Side-chain replacements in a nanobody against a thioesterase domain

The surface covered by this nanobody consisted of a helical stretch of the target, mixing hydrophobic and acidic side chains, together with the neighboring strands and loops. The target was a thioesterase domain-containing protein from Alphaproteobacteria. All structures and binding effects described here came from model predictions, and none was measured in an experiment.

Target sequence: MTEKSAFTLLHPLRVRWAECDAQGIVFNVNYFLYFDVGMTEWLRALGFGGGAMLEFYTVHAEADYKGSARFDEMIHIGMRCARLGRTSMTLEAAIFRGDDVLTQGKLVYVHAEPKTQTKTPLPEDFVARVLEFEKTAPERG

Starting nanobody sequence: QVQLQESGGGLVQAGGSLRLSCAVSGIDISGYNMYWYRQAPGKQRELVAIILIFGLAFYADSAKGRFTISRDNTKNTVYLQMDNLKPEDTAVYYCNAKYEDDDYWGQGTQVTVSS

Here is the predicted structure of the unmutated complex.
């Protein structure tokens, strides 16, 4: 369900010309830039910004484009955790203009040691904060 | 002060390889999307590759299958591995860091590919 009310994190962003084609329409690849903004702000809202961001890596990303954002529009980036595994998690993303969904995303992140890139368990305090933060409990496993 | 310093360019024969590095100081690249651009003489600067904050990468069509962007946030450094180089890859290559209003550029490194 891609309803705006499902997201605790909703990050406002004004579309910039650099993100758009000559007609002022956002290039599809730039929605992945928006998802990364959402992930960054989601981690910050959980209290896991700064150095903790070094421990997360995207291993899968997909987007489903339903409408187009245009130059100078205000959009909201929604991010929520849909699934918590041992070393990975799945986030659902959505880009809204008002209540209209423009793009839906699904992103899989792994938790790993930055120097070795060896997968490590999601920290217990991180998992606890996610469970406390999200309106709908993530699936486990 | 923010500084992006490209290195690893040079002269190489067609079919060869080079690895470009972009060493960054003054900011922590873990918070930035990182880009490689290039500009050949008389041409406009063009995007080559992007690597996002959490590691997702994208390539221009001319680079797909031959170039690999990577980042090492612990060394505050971004790389462009360039394989199977062609004379049309001859250009000055620029590193760029972007997030929201921040937009930082390096001075560039020359890559010259002889036939």
């Amino acid at each position: 369900m891609t309803e705006k009310s499902a997201f605790t994190l909703l990050h406002p962003l004004r579309v910039r010309w650099a993100e758009c084609d000559a007609q002022g329409i956002v290039f599809n690849v730039n929605y992945f830039l928006y998802f990364d903004v959402g992930m960054t702000e989601w981690l910050r809202a959980l209290g896991f910004g700064g150095g903790a961001m070094l421990e997360f890596y995207t291993v899968h990303a997909e987007a489903d484009y339903k409408g187009s954002a245009r130059f100078d529009e205000m959009i909201h980036i929604g991010m929520r955790c849909a699934r918590l595994g041992r070393t990975s998690m799945t986030l659902e993303a959505a880009i809204f203009r008002g209540d209209d969904v423009l793009t839906q995303g699904k992103l899989v992140y792994v938790h790993a040691e930055p120097k070795t890139q060896t997968k490590t368990p999601l920290p217990e305090d991180f998992v606890a904060r996610v469970l406390e933060f999200e309106k709908t409990a993530p699936e486990r496993g | 002060q923010v500084q992006l310093q490209e290195s690893g360019g040079g002269l190489v024969q067609a079919g060869g390889s080079l690895r470009l590095s972009c060493a960054v100081s003054g900011i922590d690249i873990s918070g930035y999307n990182m880009y490689w651009y290039r500009q050949a003489p008389g041409k406009q600067r063009e995007l080559v590759a992007i690597i996002l904050i959490f590691g997702l990468a994208f390539y221009a069509d001319s680079a797909k299958g031959r170039f690999t962007i990577s980042r090492d946030n612990t060394k505050n450094t971004v790389y462009l591995q360039m394989d199977n180089l062609k004379p049309e890859d001859t250009a000055v290559y620029y590193c760029n860091a972007k997030y929201e209003d921040d937009d930082y550029w390096g001075q560039g490194t020359q890559v010259t590919v002889s036939s």

Residues are numbered sequentially along each chain, without an antibody numbering scheme. In the starting model, CDR2 lay against the target around F32, L33 and D36, with CDR1 and CDR3 making further contacts. Each candidate was made from, and compared with, the parent sequence, meaning the best design up to that point.

The first candidate changed F to L at position 54 in CDR2, which was computed to be strongly unfavorable. The parent's phenylalanine rested against target D36, M39, T40, L43, F56 and Y109, while its backbone formed hydrogen bonds with target D36 and T58. With leucine, the complex could not be modelled reliably. Leucine is also hydrophobic, but it probably lacked the size and flat shape to fill this site.

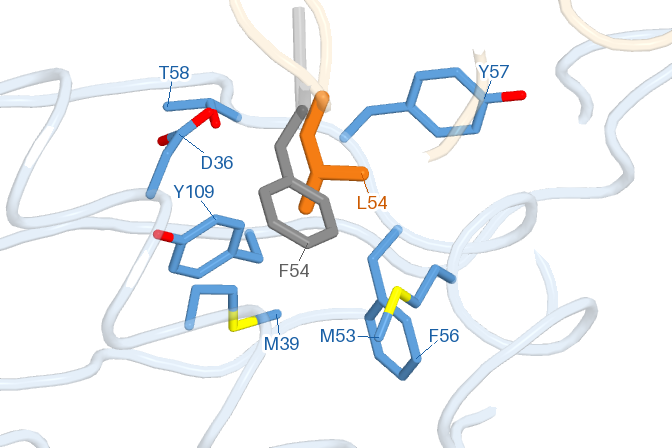
F to L at position 54, overlaid on the parent's pose near target D36, M39, F56 and Y109, with the old side chain gray, the new one orange and target residues blue. Dashes in these pictures mark polar contacts in a single prediction; a bond that most other predictions lack is treated as absent in the text.

Replacing L with F at position 52, also in CDR2, was computed to be neutral. Both side chains lay against target F32, L33 and D36. Nearby, binder F54 lost its contact with target T40, and binder F58 its contact with target F32. The site seemed to have room for a ring but nothing extra to offer it, and the parent was kept.

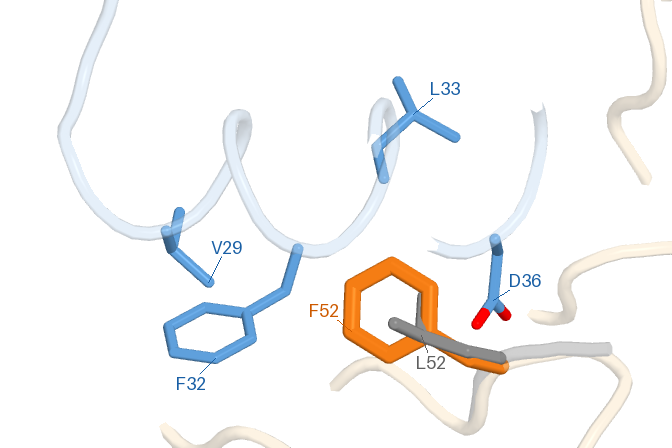
L to F at position 52, with target V29, F32, L33 and D36.

A change from L to I at position 52 was computed to be highly unfavorable. Leucine's contacts with target F32, L33 and D36 gave way to an uncertain binding arrangement. The two residues are isomers, but isoleucine branches right next to the backbone, whereas leucine and phenylalanine branch one carbon farther out. That early branch may have crowded the loop.

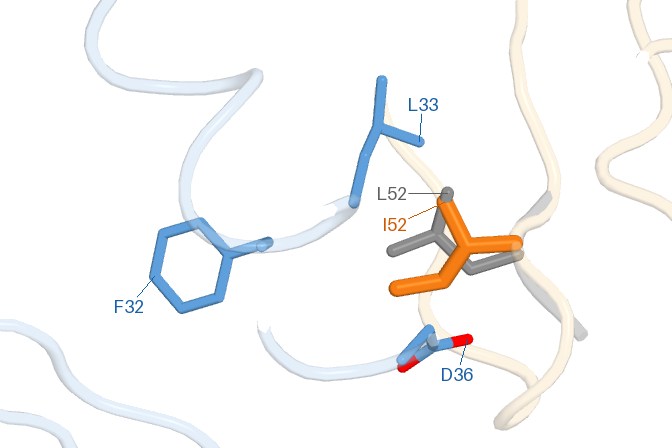
L to I at position 52, overlaid on the parent's pose beside target F32, L33 and D36.

Putting V in place of F at position 54 was computed to be very unfavorable, and no dependable model of the complex emerged. Valine is shorter even than leucine and would be expected to leave much of the space among target M39, L43, F56 and Y109 empty. Both aliphatic replacements thus pointed to a need for the ring.

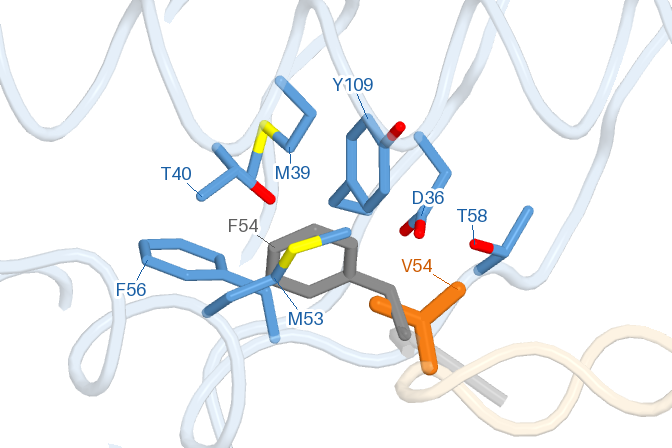
F to V at position 54, with target D36, M39, F56 and Y109.

The next candidate combined Y to S at position 35 in CDR1 with I to Y at position 53 in CDR2, and was computed to be strongly unfavorable. In the parent, binder Y35 only grazed target L33, and the backbone of binder I53 hydrogen-bonded to target D36. The candidate had no reliable placement on the target. A bulky ring might have disturbed that backbone bond, but the two replacements could not be judged separately.

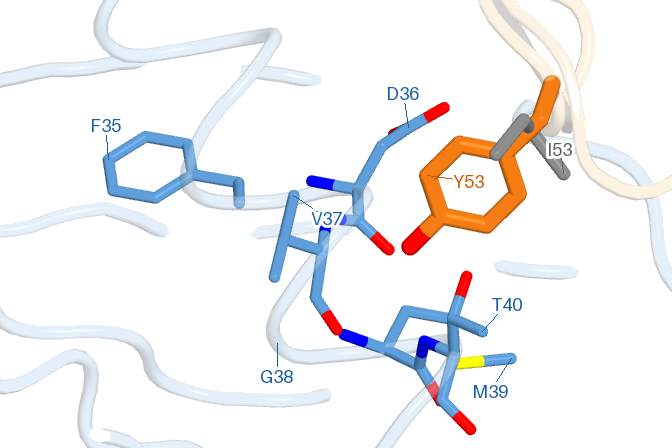
I to Y at position 53, overlaid on the parent's pose near target D36, V37, M39 and T40.

Pairing F to Y at position 54 with E to W at position 100 in CDR3 was also computed to be highly unfavorable. Binder E100 had sat near target E41, so removing its negative charge might have relieved a repulsion, yet the complex became uncertain. Tyrosine's hydroxyl may have suited the largely hydrophobic site of binder F54 poorly, or the tryptophan may have been too large. The pair did not show which.

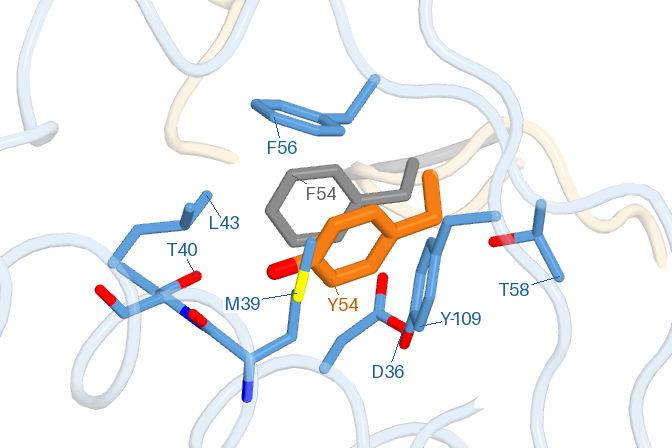
F to Y at position 54, overlaid on the parent's pose among target M39, L43, F56 and Y109.

On its own, F to Y at position 58 in CDR2 was computed to be unfavorable. The phenylalanine had leaned on target V29 and F32, whereas the tyrosine version could not be placed with confidence. Neither of those target side chains can hydrogen-bond with a hydroxyl, so the added polarity probably went uncompensated.

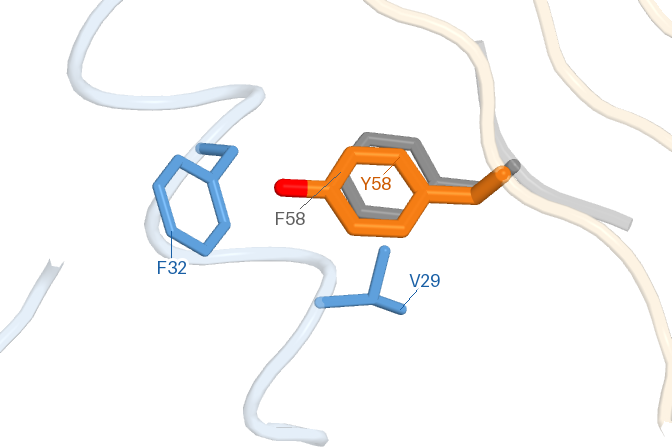
F to Y at position 58, with target V29 and F32.

Making L to F at position 56 together with F to N at position 58 was computed to be very unfavorable. Both original CDR2 residues touched target F32, and binder F58 also reached target V29. The new contacts could not be read reliably. Losing a hydrophobic ring to a small polar amide would fit the previous result, although the replacement at position 56 may have contributed as well.

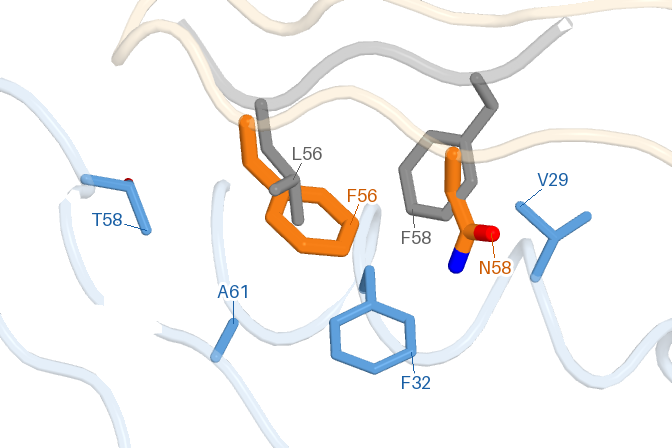
L to F at position 56 and F to N at position 58, with target V29, F32, T58 and A61.

In CDR1, S to R at position 30 together with Y to T at position 35 was computed to be favorable. The serine had touched target L54, while the longer, positively charged arginine formed a salt bridge with target E55. Framework residue N73 of the binder also gained a hydrogen bond to that glutamate. The threonine made no consistent contact, where the tyrosine had just brushed target L33. The charge pairing was a plausible source of the gain, but neither replacement was tested alone. Both entered the parent sequence.

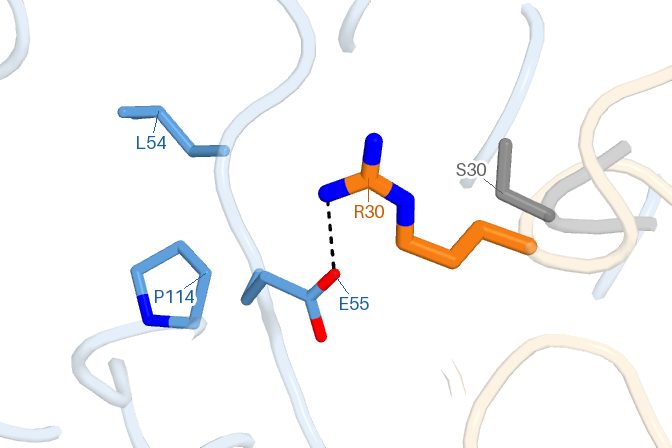
S to R at position 30, with target L54, E55 and P114.

Changing N to Y at position 33 in CDR1 was computed to be favorable too. Tyrosine kept asparagine's contact with target L33 and added a hydrogen bond to that residue's backbone. Elsewhere, binder R30 bonded to the backbone of target M53, binder T74 touched target P114, and the backbone of binder E100 bonded to target R16. An aromatic ring probably covered the target leucine better than a small amide did. The tyrosine was carried forward.

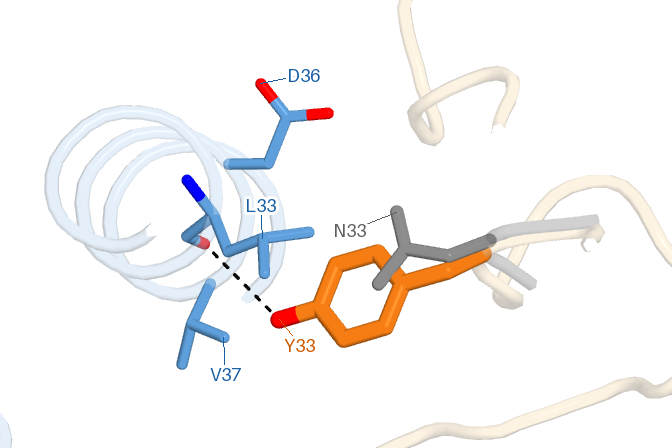
N to Y at position 33, with target L33, D36 and V37.

With L to P at position 52, the change was computed to be strongly unfavorable. Proline still touched target L33 but no longer reached F32 or D36. Binder F58 also lost target F32, binder F54 lost target M53, and binder R30 moved its hydrogen bond to target A52. Like isoleucine, proline holds its bulk close to the backbone, which suggested that this position needed a side chain extending farther out.

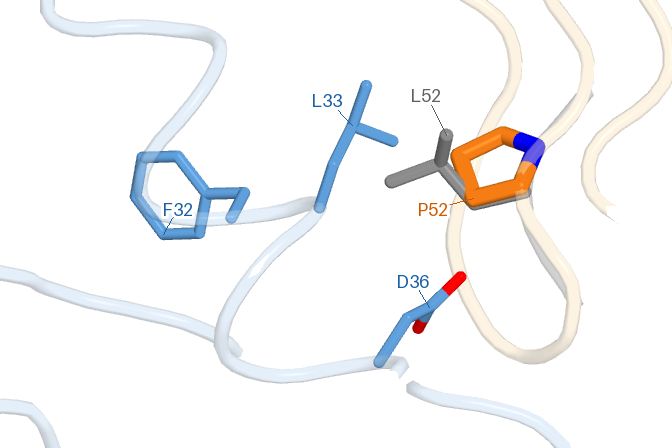
L to P at position 52, with target F32, L33 and D36.

The replacement of G with L at position 31 in CDR1 was computed to be favorable. Glycine had made no lasting contact, whereas leucine settled against target G50, G51 and A52. Such small residues leave a loop's backbone exposed, and the leucine probably helped by covering it. Binder R30 now touched target A52 and bonded to its backbone instead of that of M53. Binder F54 exchanged target M53 for G51, and binder T74 left target P114. This candidate became the parent.

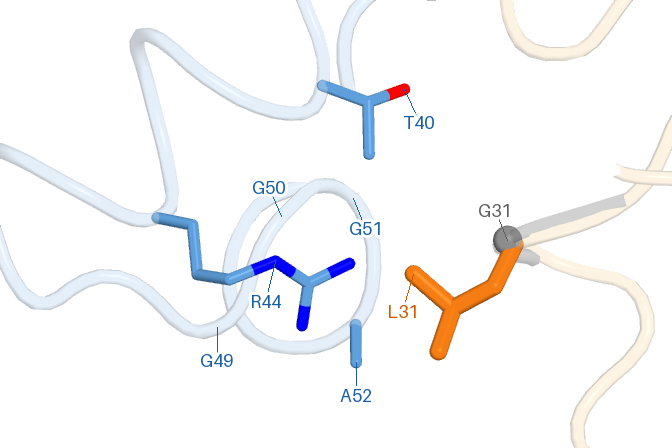
G to L at position 31, with target G49, G50, G51 and A52.

In CDR3, Y to W at position 99 was computed to be highly unfavorable. The parent's tyrosine lay on target V37 and T40 and hydrogen-bonded to target E41. Tryptophan kept the packing but lost the bond. CDR1 also rearranged, with binder R30 and L31 gaining target L54 while losing target A52 and G50, respectively. A ring alone appeared insufficient here without a well-placed hydroxyl.

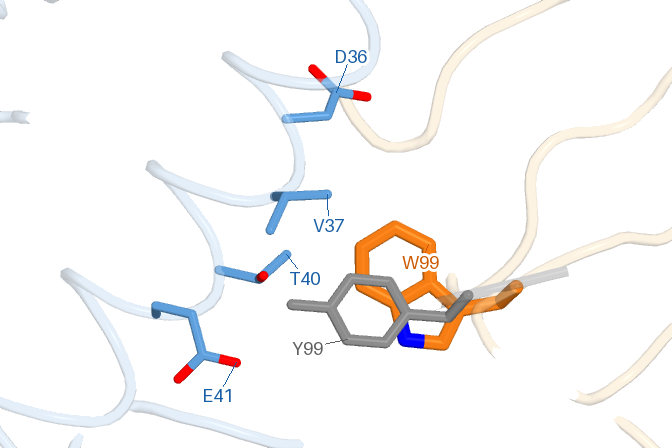
Y to W at position 99, with target D36, V37, T40 and E41.

Exchanging Y for W at position 33 was computed to make little difference. Tryptophan spread over target L33, D36 and V37, with a hydrogen bond to D36 in place of the one to the L33 backbone. However, binder R30 lost target A52 and binder L31 lost target G50. The gains and losses may have cancelled, and the parent kept its tyrosine.

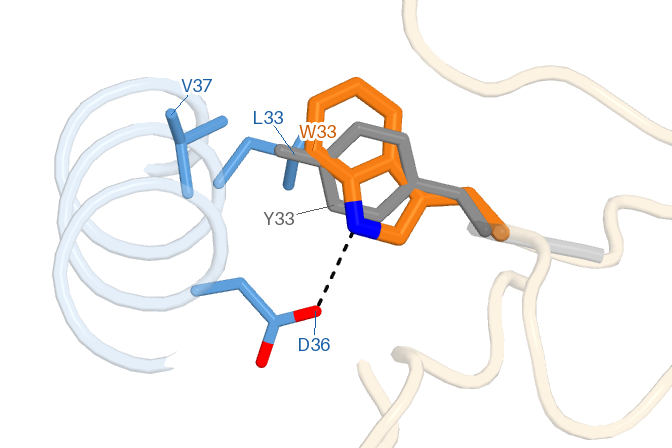
Y to W at position 33, with target L33, D36 and V37.

Shortening Y to V at position 99 was computed to be very unfavorable. Valine made no persistent contact, giving up target V37, T40 and E41, and the nanobody shifted on the target. The CDR1 contacts with target A52 and G50 were lost as well. Taken with the tryptophan result, this suggested that both the reach and the hydroxyl of tyrosine mattered.

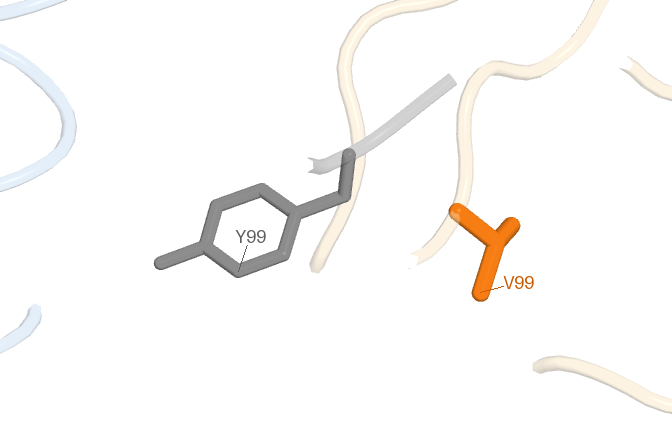
Y to V at position 99, with the parent overlaid on the new pose and no target residue near enough to be drawn.

Going from Y to F at position 33 was computed to be favorable. The hydrogen bond to the backbone of target L33 disappeared, but the ring now lay across target L33, D36 and V37, and binder R30 regained its salt bridge with target E55. Since tyrosine and tryptophan both formed hydrogen bonds and both fared less well, snug nonpolar packing seemed to matter more here. The phenylalanine was retained.

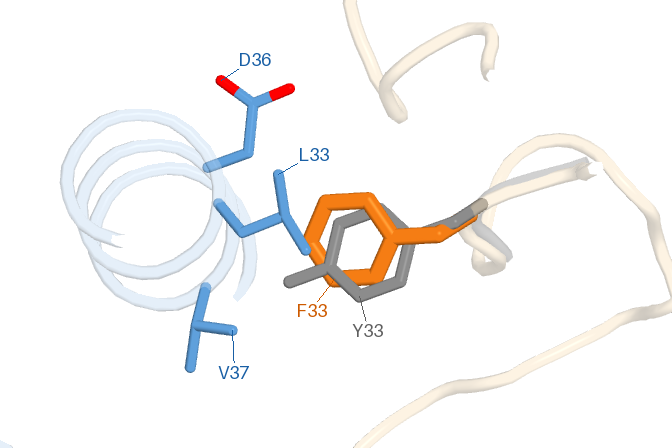
Y to F at position 33, with target L33, D36 and V37.

That candidate was the best overall, and its predicted binding was far more favorable than that of the starting design, with a confidently modelled interface. It carried S to R at position 30, G to L at position 31, N to F at position 33 and Y to T at position 35, all in CDR1.

Final nanobody sequence: QVQLQESGGGLVQAGGSLRLSCAVSGIDIRLYFMTWYRQAPGKQRELVAIILIFGLAFYADSAKGRFTISRDNTKNTVYLQMDNLKPEDTAVYYCNAKYEDDDYWGQGTQVTVSS

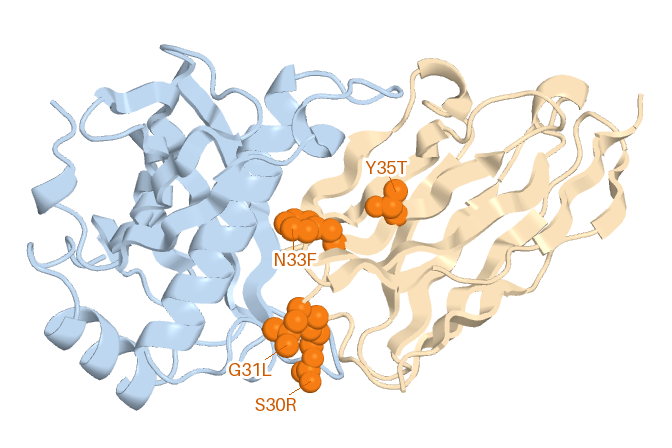
The whole final complex, with the target pale blue, the nanobody pale orange and the side chains that differ from the start shown as orange spheres.

For this target, the predictions favored a hydrophobic CDR2 core: phenylalanine at binder position 54 among target M39, L43, F56 and Y109, backbone hydrogen bonds to target D36 and T58, leucine or phenylalanine at position 52, and phenylalanine at position 58 against target V29 and F32. Around it, they favored leucine at binder position 31 on the target's glycine-rich loop, phenylalanine at position 33 over target L33 and V37, and tyrosine at position 99 bonding to target E41. Arginine at position 30, facing target E55, was supported only in combination with threonine at position 35. The predictions argued against smaller aliphatic residues at binder position 54, isoleucine or proline at 52, added polarity at 58, and tryptophan or valine at 99.